An aspartate on a helix of the DUF2442 domain-containing protein from Treponema is recognized in several ways at once. The 113-residue nanobody designed against this target pairs it with a lysine, hydrogen-bonds to it through a tyrosine and rests a leucine against it.

Target sequence: MIYPTEVQYLHDYELLITFSNGEKRVYDGQDDITQGIFTQLKNKAFFARARIERGTVVWNDELDIAPEALYAESVLCTE

Starting nanobody: QVQLQESGGGLVQPGGSLRLSCAASGTIALIELIGWYRQAPGKERELVASISRFDYIKYAESVEGRFTISRDNVKNTLYLQMNSLKPEDTAMYYCRDKQTKSWGQGTQVTVSS

In silico complex, binder last:
Amino acid sequence: MIYPTEVQYLHDYELLITFSNGEKRVYDGQDDITQGIFTQLKNKAFFARARIERGTVVWNDELDIAPEALYAESVLCTE
Amino acid sequence: QVQLQESGGGLVQPGGSLRLSCAASGTIALIELIGWYRQAPGKERELVASISRFDYIKYAESVEGRFTISRDNVKNTLYLQMNSLKPEDTAMYYCRDKQTKSWGQGTQVTVSS
Repeated sequence: MIYPTEVQYLHDYELLITFSNGEKRVYDGQDDITQGIFTQLKNKAFFARARIERGTVVWNDELDIAPEALYAESVLCTE
Repeated sequence: QVQLQESGGGLVQPGGSLRLSCAASGTIALIELIGWYRQAPGKERELVASISRFDYIKYAESVEGRFTISRDNVKNTLYLQMNSLKPEDTAMYYCRDKQTKSWGQGTQVTVSS
């Protein structure tokens, strides 16, 4: 099962995520922050507080992303 | 680098259907995450639908149930089947490869009686 092990805020609404399979991927949350409860993340300072908790990326008790969705909706980090 | 070309837009009456195509070419071996966006006059570009290489699909709430995203990995082509079109769907539609951040040139969809 692939799940995130590290997360680092990059800029804007982008997170660099290391997954359990060793891949580094970039998640771009720009499309999600206009939707539902994720609108709270429009505040970049709050978005930047993303952390690994309970095996996934979390901002608070109500705001997280399922590991499968996070992996599917991120792209391999390339230069 | 990826090159994207949209086609299939046009003028249609409310309730009608259109199918958009986005042909991808260039240095393509794998499309990680690709989607359709639209921009109506005076509005920001917004996500309509996306599909990952693992077939995870996401739709904007405004189009769910009416639009279907799909792809043909052999032809490197992304499709958007748009049914039950409404005047609110009028916009320039773009495909985007989210890994390379490449945009297509867009295809116009106009829904008017």

Numbering runs sequentially along each chain, not by an antibody scheme. The aspartate is the target's Asp31, and its binder partners are Lys98 in the CDR3 loop and Tyr37 and Leu47 in the framework. The site also includes the target's strand residues Glu14 and Arg25, helical Asp32 and Tyr71 to Glu73, and loop residues Val75 and Leu76. Every structure here, and every gain or loss of binding, is computed rather than measured. Each round applies its swaps to the best design so far.

Round 1 makes the swap Gln99→Ile in CDR3, and the predicted consequence is weakened binding. The glutamine lies against the target's Val75 and hydrogen-bonds to the backbone of Leu76. Isoleucine offers nonpolar surface but cannot make that bond, which may explain the loss, although the variant has no reliable pose to confirm it.

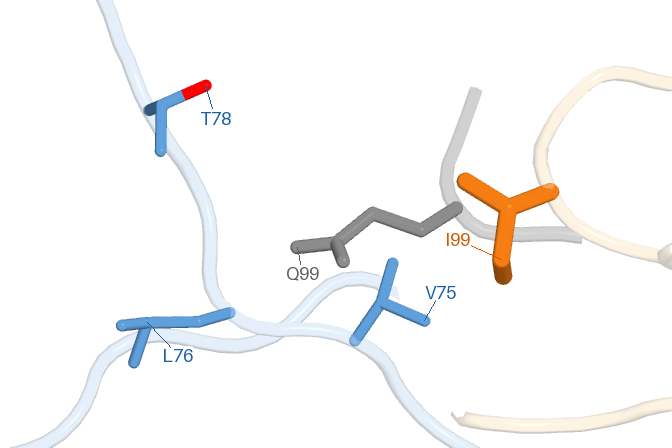
Gln99→Ile, with the old side chain in gray, the new one in orange and the target's Val75, Leu76 and Thr78 in blue. These views use one predicted model apiece and draw its polar contacts as dashes; only those that persist from model to model count as bonds in the text.

In round 2, the CDR1 variant Glu32→Trp is predicted to underperform the best design so far by a wide margin. The binder's Glu32 forms a salt bridge with the target's Arg25 and leans on Val75 and Leu76. Where tryptophan would settle is uncertain, but it removes the charge and adds a ring that may be hard to accommodate.

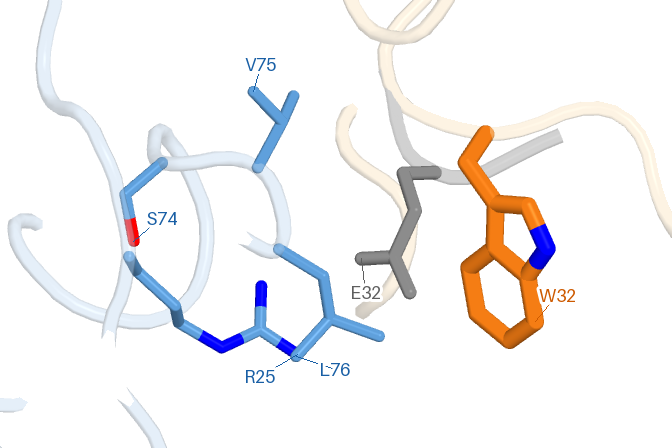
Glu32→Trp laid onto the earlier pose, with the target's Arg25, Ser74, Val75 and Leu76.

Round 3 combines Glu32→Arg + Lys98→Ile, a pair computed to be strongly affinity-reducing. The first swap puts a like charge where the binder met the target's Arg25, and the second removes the salt bridge to Asp31. No dependable pose emerges, and either change could be responsible.

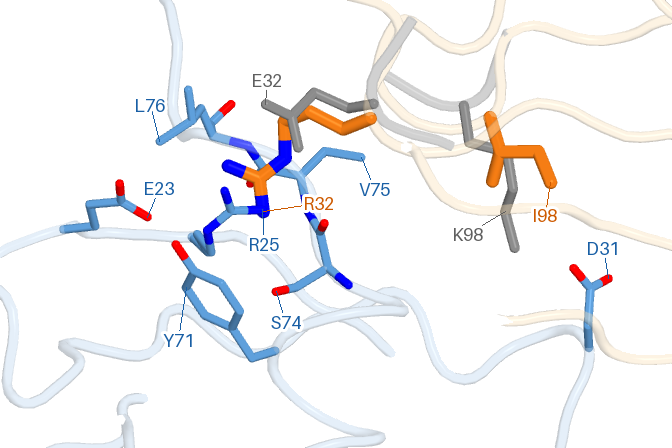
Glu32→Arg + Lys98→Ile laid onto the earlier pose, with target residues including Arg25, Asp31, Val75 and Leu76.

Round 4 moves to CDR2 with Ser52→Gly + Tyr56→Asp, and the expected consequence is much weaker binding. Both original side chains sit against the target's Ala72, while their replacements cannot be placed with confidence. Lost packing, a looser backbone and a new negative charge near an acidic helix are all plausible causes.

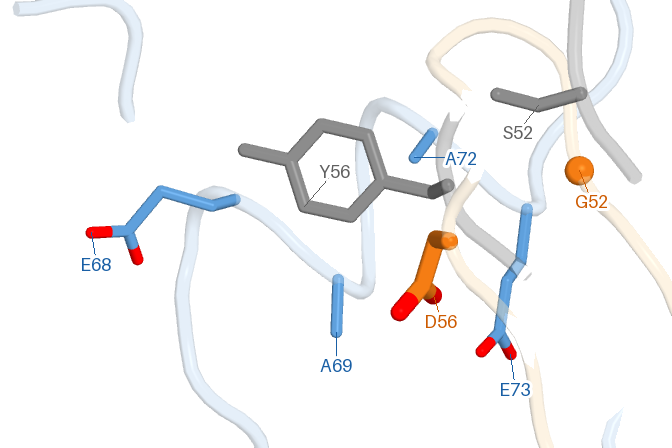
Ser52→Gly + Tyr56→Asp beside the target's Glu68, Ala69, Ala72 and Glu73.

In round 5, the modelled binding of Ser52→Trp + Lys101→Ala falls far short of the best design so far. Tryptophan may crowd the spot where serine meets the target's Ala72, and alanine gives up the CDR3 salt bridge to the target's Glu14. The pose is unresolved, and the effects cannot be separated.

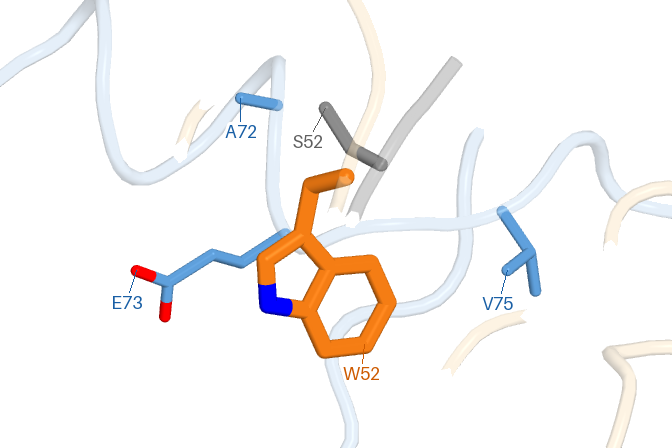
Ser52→Trp laid onto the earlier pose, with the target's Ala72, Glu73 and Val75.

Round 6 tests Lys58→Asn in CDR2, which is predicted to reduce affinity sharply. The lysine forms salt bridges with the target's Asp32 and Glu73. The variant yields no trustworthy structure, but a shorter, neutral amide is presumably a poor substitute for a positive charge between these carboxylates.

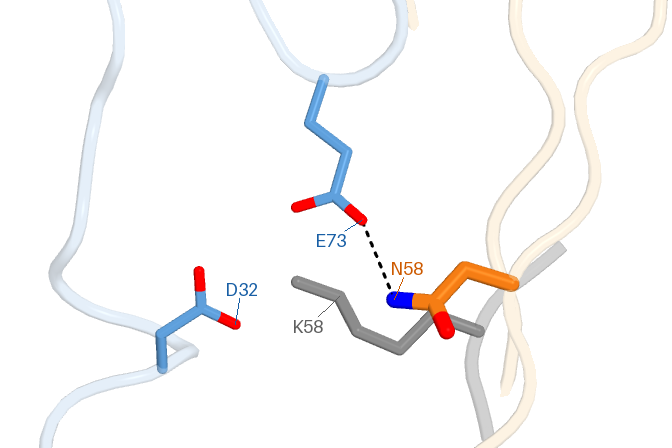
Lys58→Asn with the target's Asp32 and Glu73.

Round 7 brings Lys98→Arg, with weakened binding as the computed consequence. The lysine pairs with the target's Asp31, whereas the arginine's contacts are uncertain. Because the charge is retained, the result suggests that shape matters here, with a compact ammonium group fitting better than a broad guanidinium.

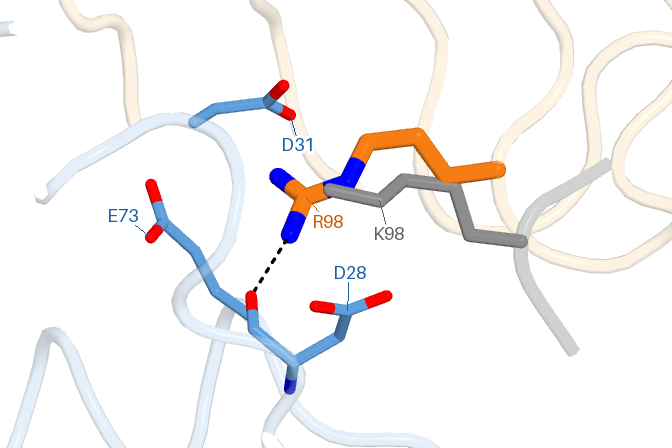
Lys98→Arg with the target's Asp28, Asp31 and Glu73.

In round 8, the Ser52→Pro variant is expected to bind far less well than the best design so far. No convincing arrangement replaces the serine's contact with the target's Ala72. Proline restricts the backbone and has neither an amide hydrogen nor a hydroxyl, so it may distort CDR2.

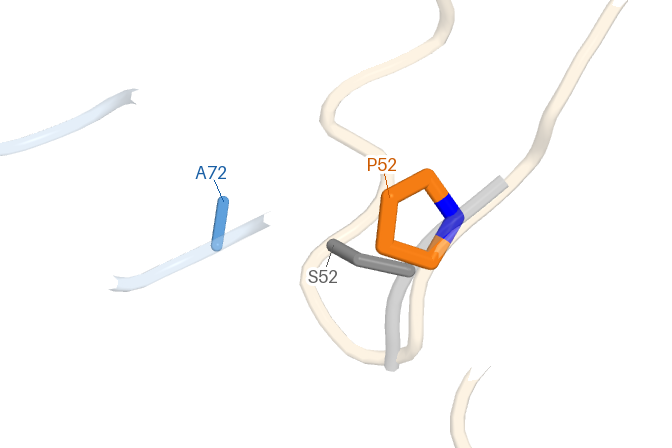
Ser52→Pro next to the target's Ala72.

Round 9 tries Ser52→Arg, which is modelled as strongly affinity-reducing. A positive charge might seem suited to the target's nearby Glu73, yet the variant finds no well-defined pose. Arginine is probably too large for the space that serine occupies against Ala72.

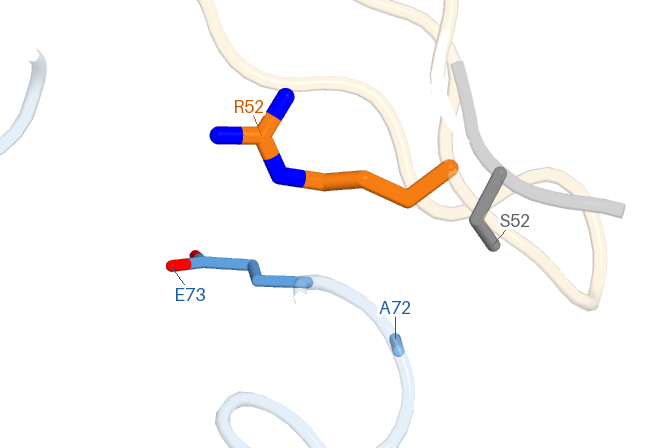
Ser52→Arg with the target's Ala72 and Glu73.

Round 10 pairs Ser52→Gly + Lys58→Ala, and the predicted consequence is greatly weakened binding. These swaps strip away the side chain touching the target's Ala72 and the charge linking Asp32 and Glu73, leaving the pose in doubt. Round 6 suggests that losing the lysine could suffice, so the glycine's share is unknown.

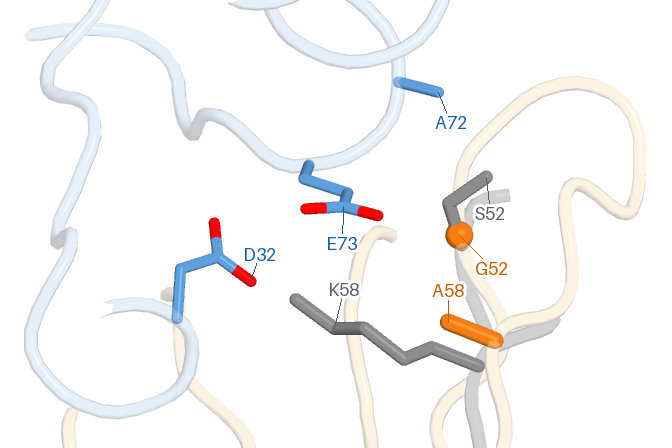
Ser52→Gly + Lys58→Ala with the target's Asp32, Ala72 and Glu73.

In round 11, Lys58→Pro trails far behind the best design so far in computed binding. Proline cannot keep the salt bridges to the target's Asp32 and Glu73, and the complex is not reliably modelled. Lost charge is again the simplest reading, perhaps compounded by backbone strain. No swap has yet been carried forward.

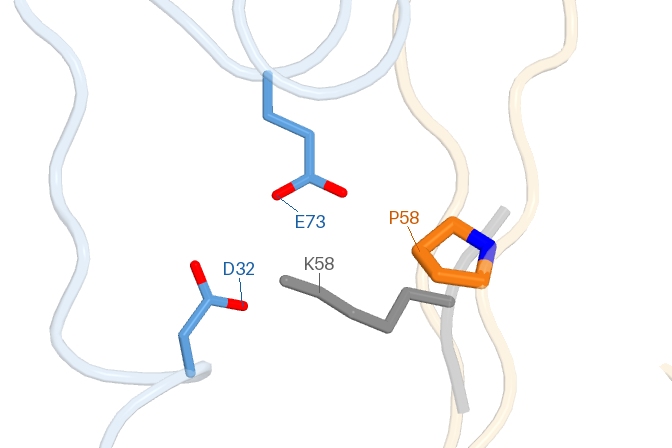
Lys58→Pro with the target's Asp32 and Glu73.

Round 12 combines Ile34→Met + Ser52→Asn, a pair predicted to be affinity-enhancing. Position 34 in CDR1 makes no lasting target contact with either side chain. Where serine simply rests on the target's Ala72, asparagine hydrogen-bonds to that residue's backbone, although the binder's Phe54 loses its packing against the target's Tyr71. A small amide may have just the reach this spot needs, but an indirect contribution from methionine cannot be excluded. Both swaps are carried forward.

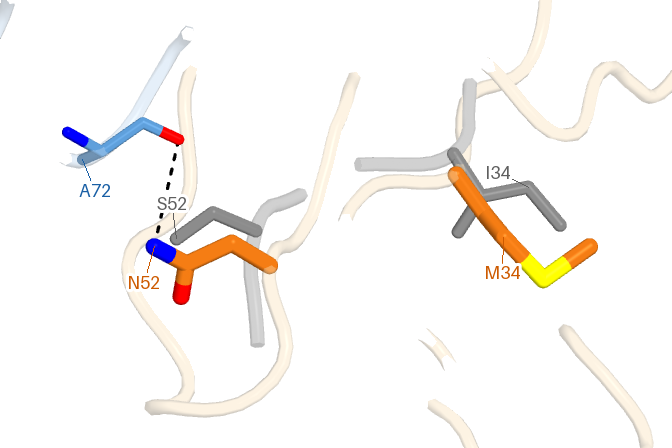
Ile34→Met + Ser52→Asn with the target's Ala72.

Round 13 makes Ala29→Ser + Leu30→Asn in CDR1, and the modelled consequence is weakened binding. Neither position touches the target steadily before or after, yet the pose shifts. The binder's Glu32 loses its salt bridge to the target's Arg25, and both it and Leu33 lose contact with the target's Val75, while the binder's Phe54 settles against Ala72 of the target. The original nonpolar residues may help shape the loop, and they are retained.

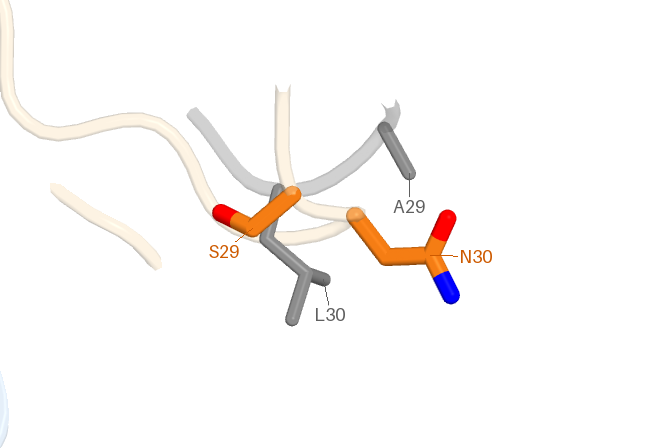
Ala29→Ser + Leu30→Asn, with the old binder laid onto the new pose and no target residue near enough to draw.

In round 14, the Lys58→Arg variant's predicted binding outperforms the best design so far. Like the lysine it replaces, arginine forms salt bridges with the target's Asp32 and Glu73 and lies against Glu73. These unchanged contacts do not explain the gain, though a broader charged group might span the carboxylates more comfortably. The swap is kept alongside Met34 and Asn52.

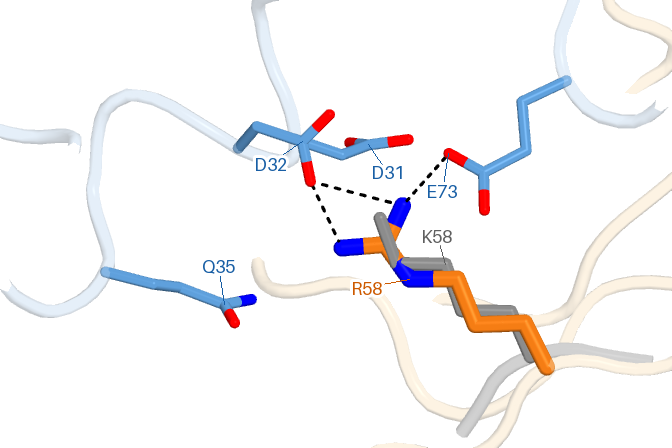
Lys58→Arg with the target's Asp31, Asp32, Gln35 and Glu73.

Round 15 tests Arg58→Leu + Lys101→Glu, computed to reduce affinity severely. Leucine leaves the target's Asp32 and Glu73 without their positive partner, and glutamate brings a like charge to the position that paired with the target's Glu14. No credible pose results. Both changes look unfavorable, but their costs cannot be apportioned, and neither is kept.

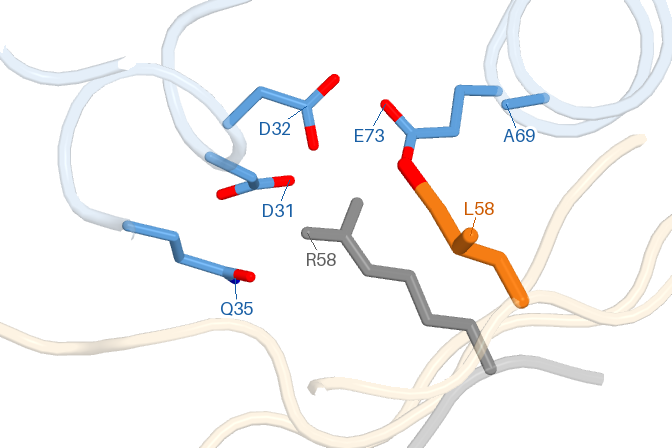
Arg58→Leu with the target's Asp31, Asp32, Gln35, Ala69 and Glu73.

Round 16 makes Phe54→Pro in CDR2, and the expected consequence is much weaker binding. The phenylalanine only grazes the target's Tyr71 and proline makes no persistent contact, so the local change hardly accounts for the size of the loss. Farther away, the binder's Glu32 no longer rests on the target's Val75 and Leu76. Proline may reshape CDR2 in a way that disturbs neighboring CDR1, and the swap is discarded.

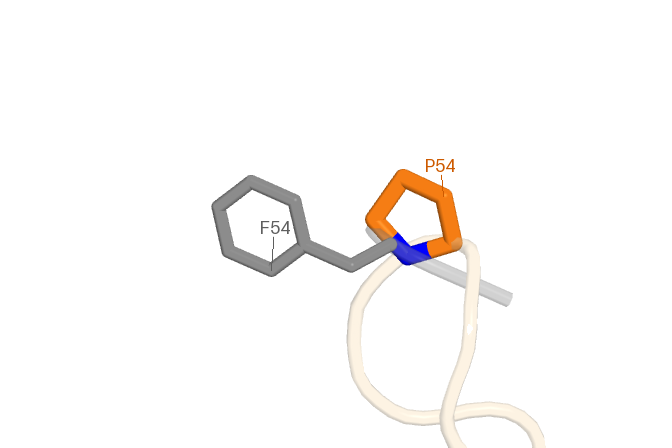
Phe54→Pro, with the old binder laid onto the new pose and no target residue close enough to show.

The best design overall comes from round 14 and carries Ile34→Met + Ser52→Asn + Lys58→Arg. It is predicted to bind far better than the starting nanobody, with moderate confidence in the modelled interface.

Final nanobody: QVQLQESGGGLVQPGGSLRLSCAASGTIALIELMGWYRQAPGKERELVASINRFDYIRYAESVEGRFTISRDNVKNTLYLQMNSLKPEDTAMYYCRDKQTKSWGQGTQVTVSS

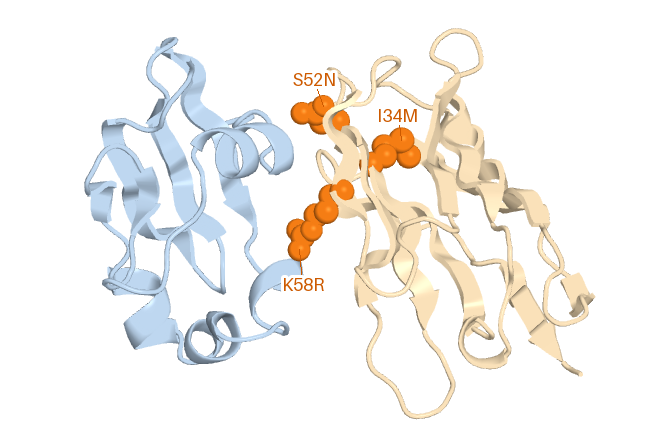
The whole final complex, with the target in pale blue, the binder in pale orange and the side chains that differ from the start as orange spheres.

The predictions favor a binder that complements this largely acidic site. Binder position 58 needs a positive charge for the target's Asp32 and Glu73, preferably arginine, whereas position 98 prefers lysine opposite Asp31. They favor glutamate at binder position 32 for the target's Arg25, and glutamine over isoleucine at 99 for the backbone of Leu76. Against the target's Ala72, position 52 does best with a small polar side chain, notably asparagine when accompanied by Met34.

The binder's Tyr56 and Lys101 appear worth keeping, though they change only in combined swaps, and its Leu33, Tyr37 and Leu47 make contacts that remain untested. The predictions argue against removing or reversing paired charges, adding bulk at 52, placing proline at 52, 54 or 58, and making 29 and 30 polar together, even though that pair has no steady contact with the target.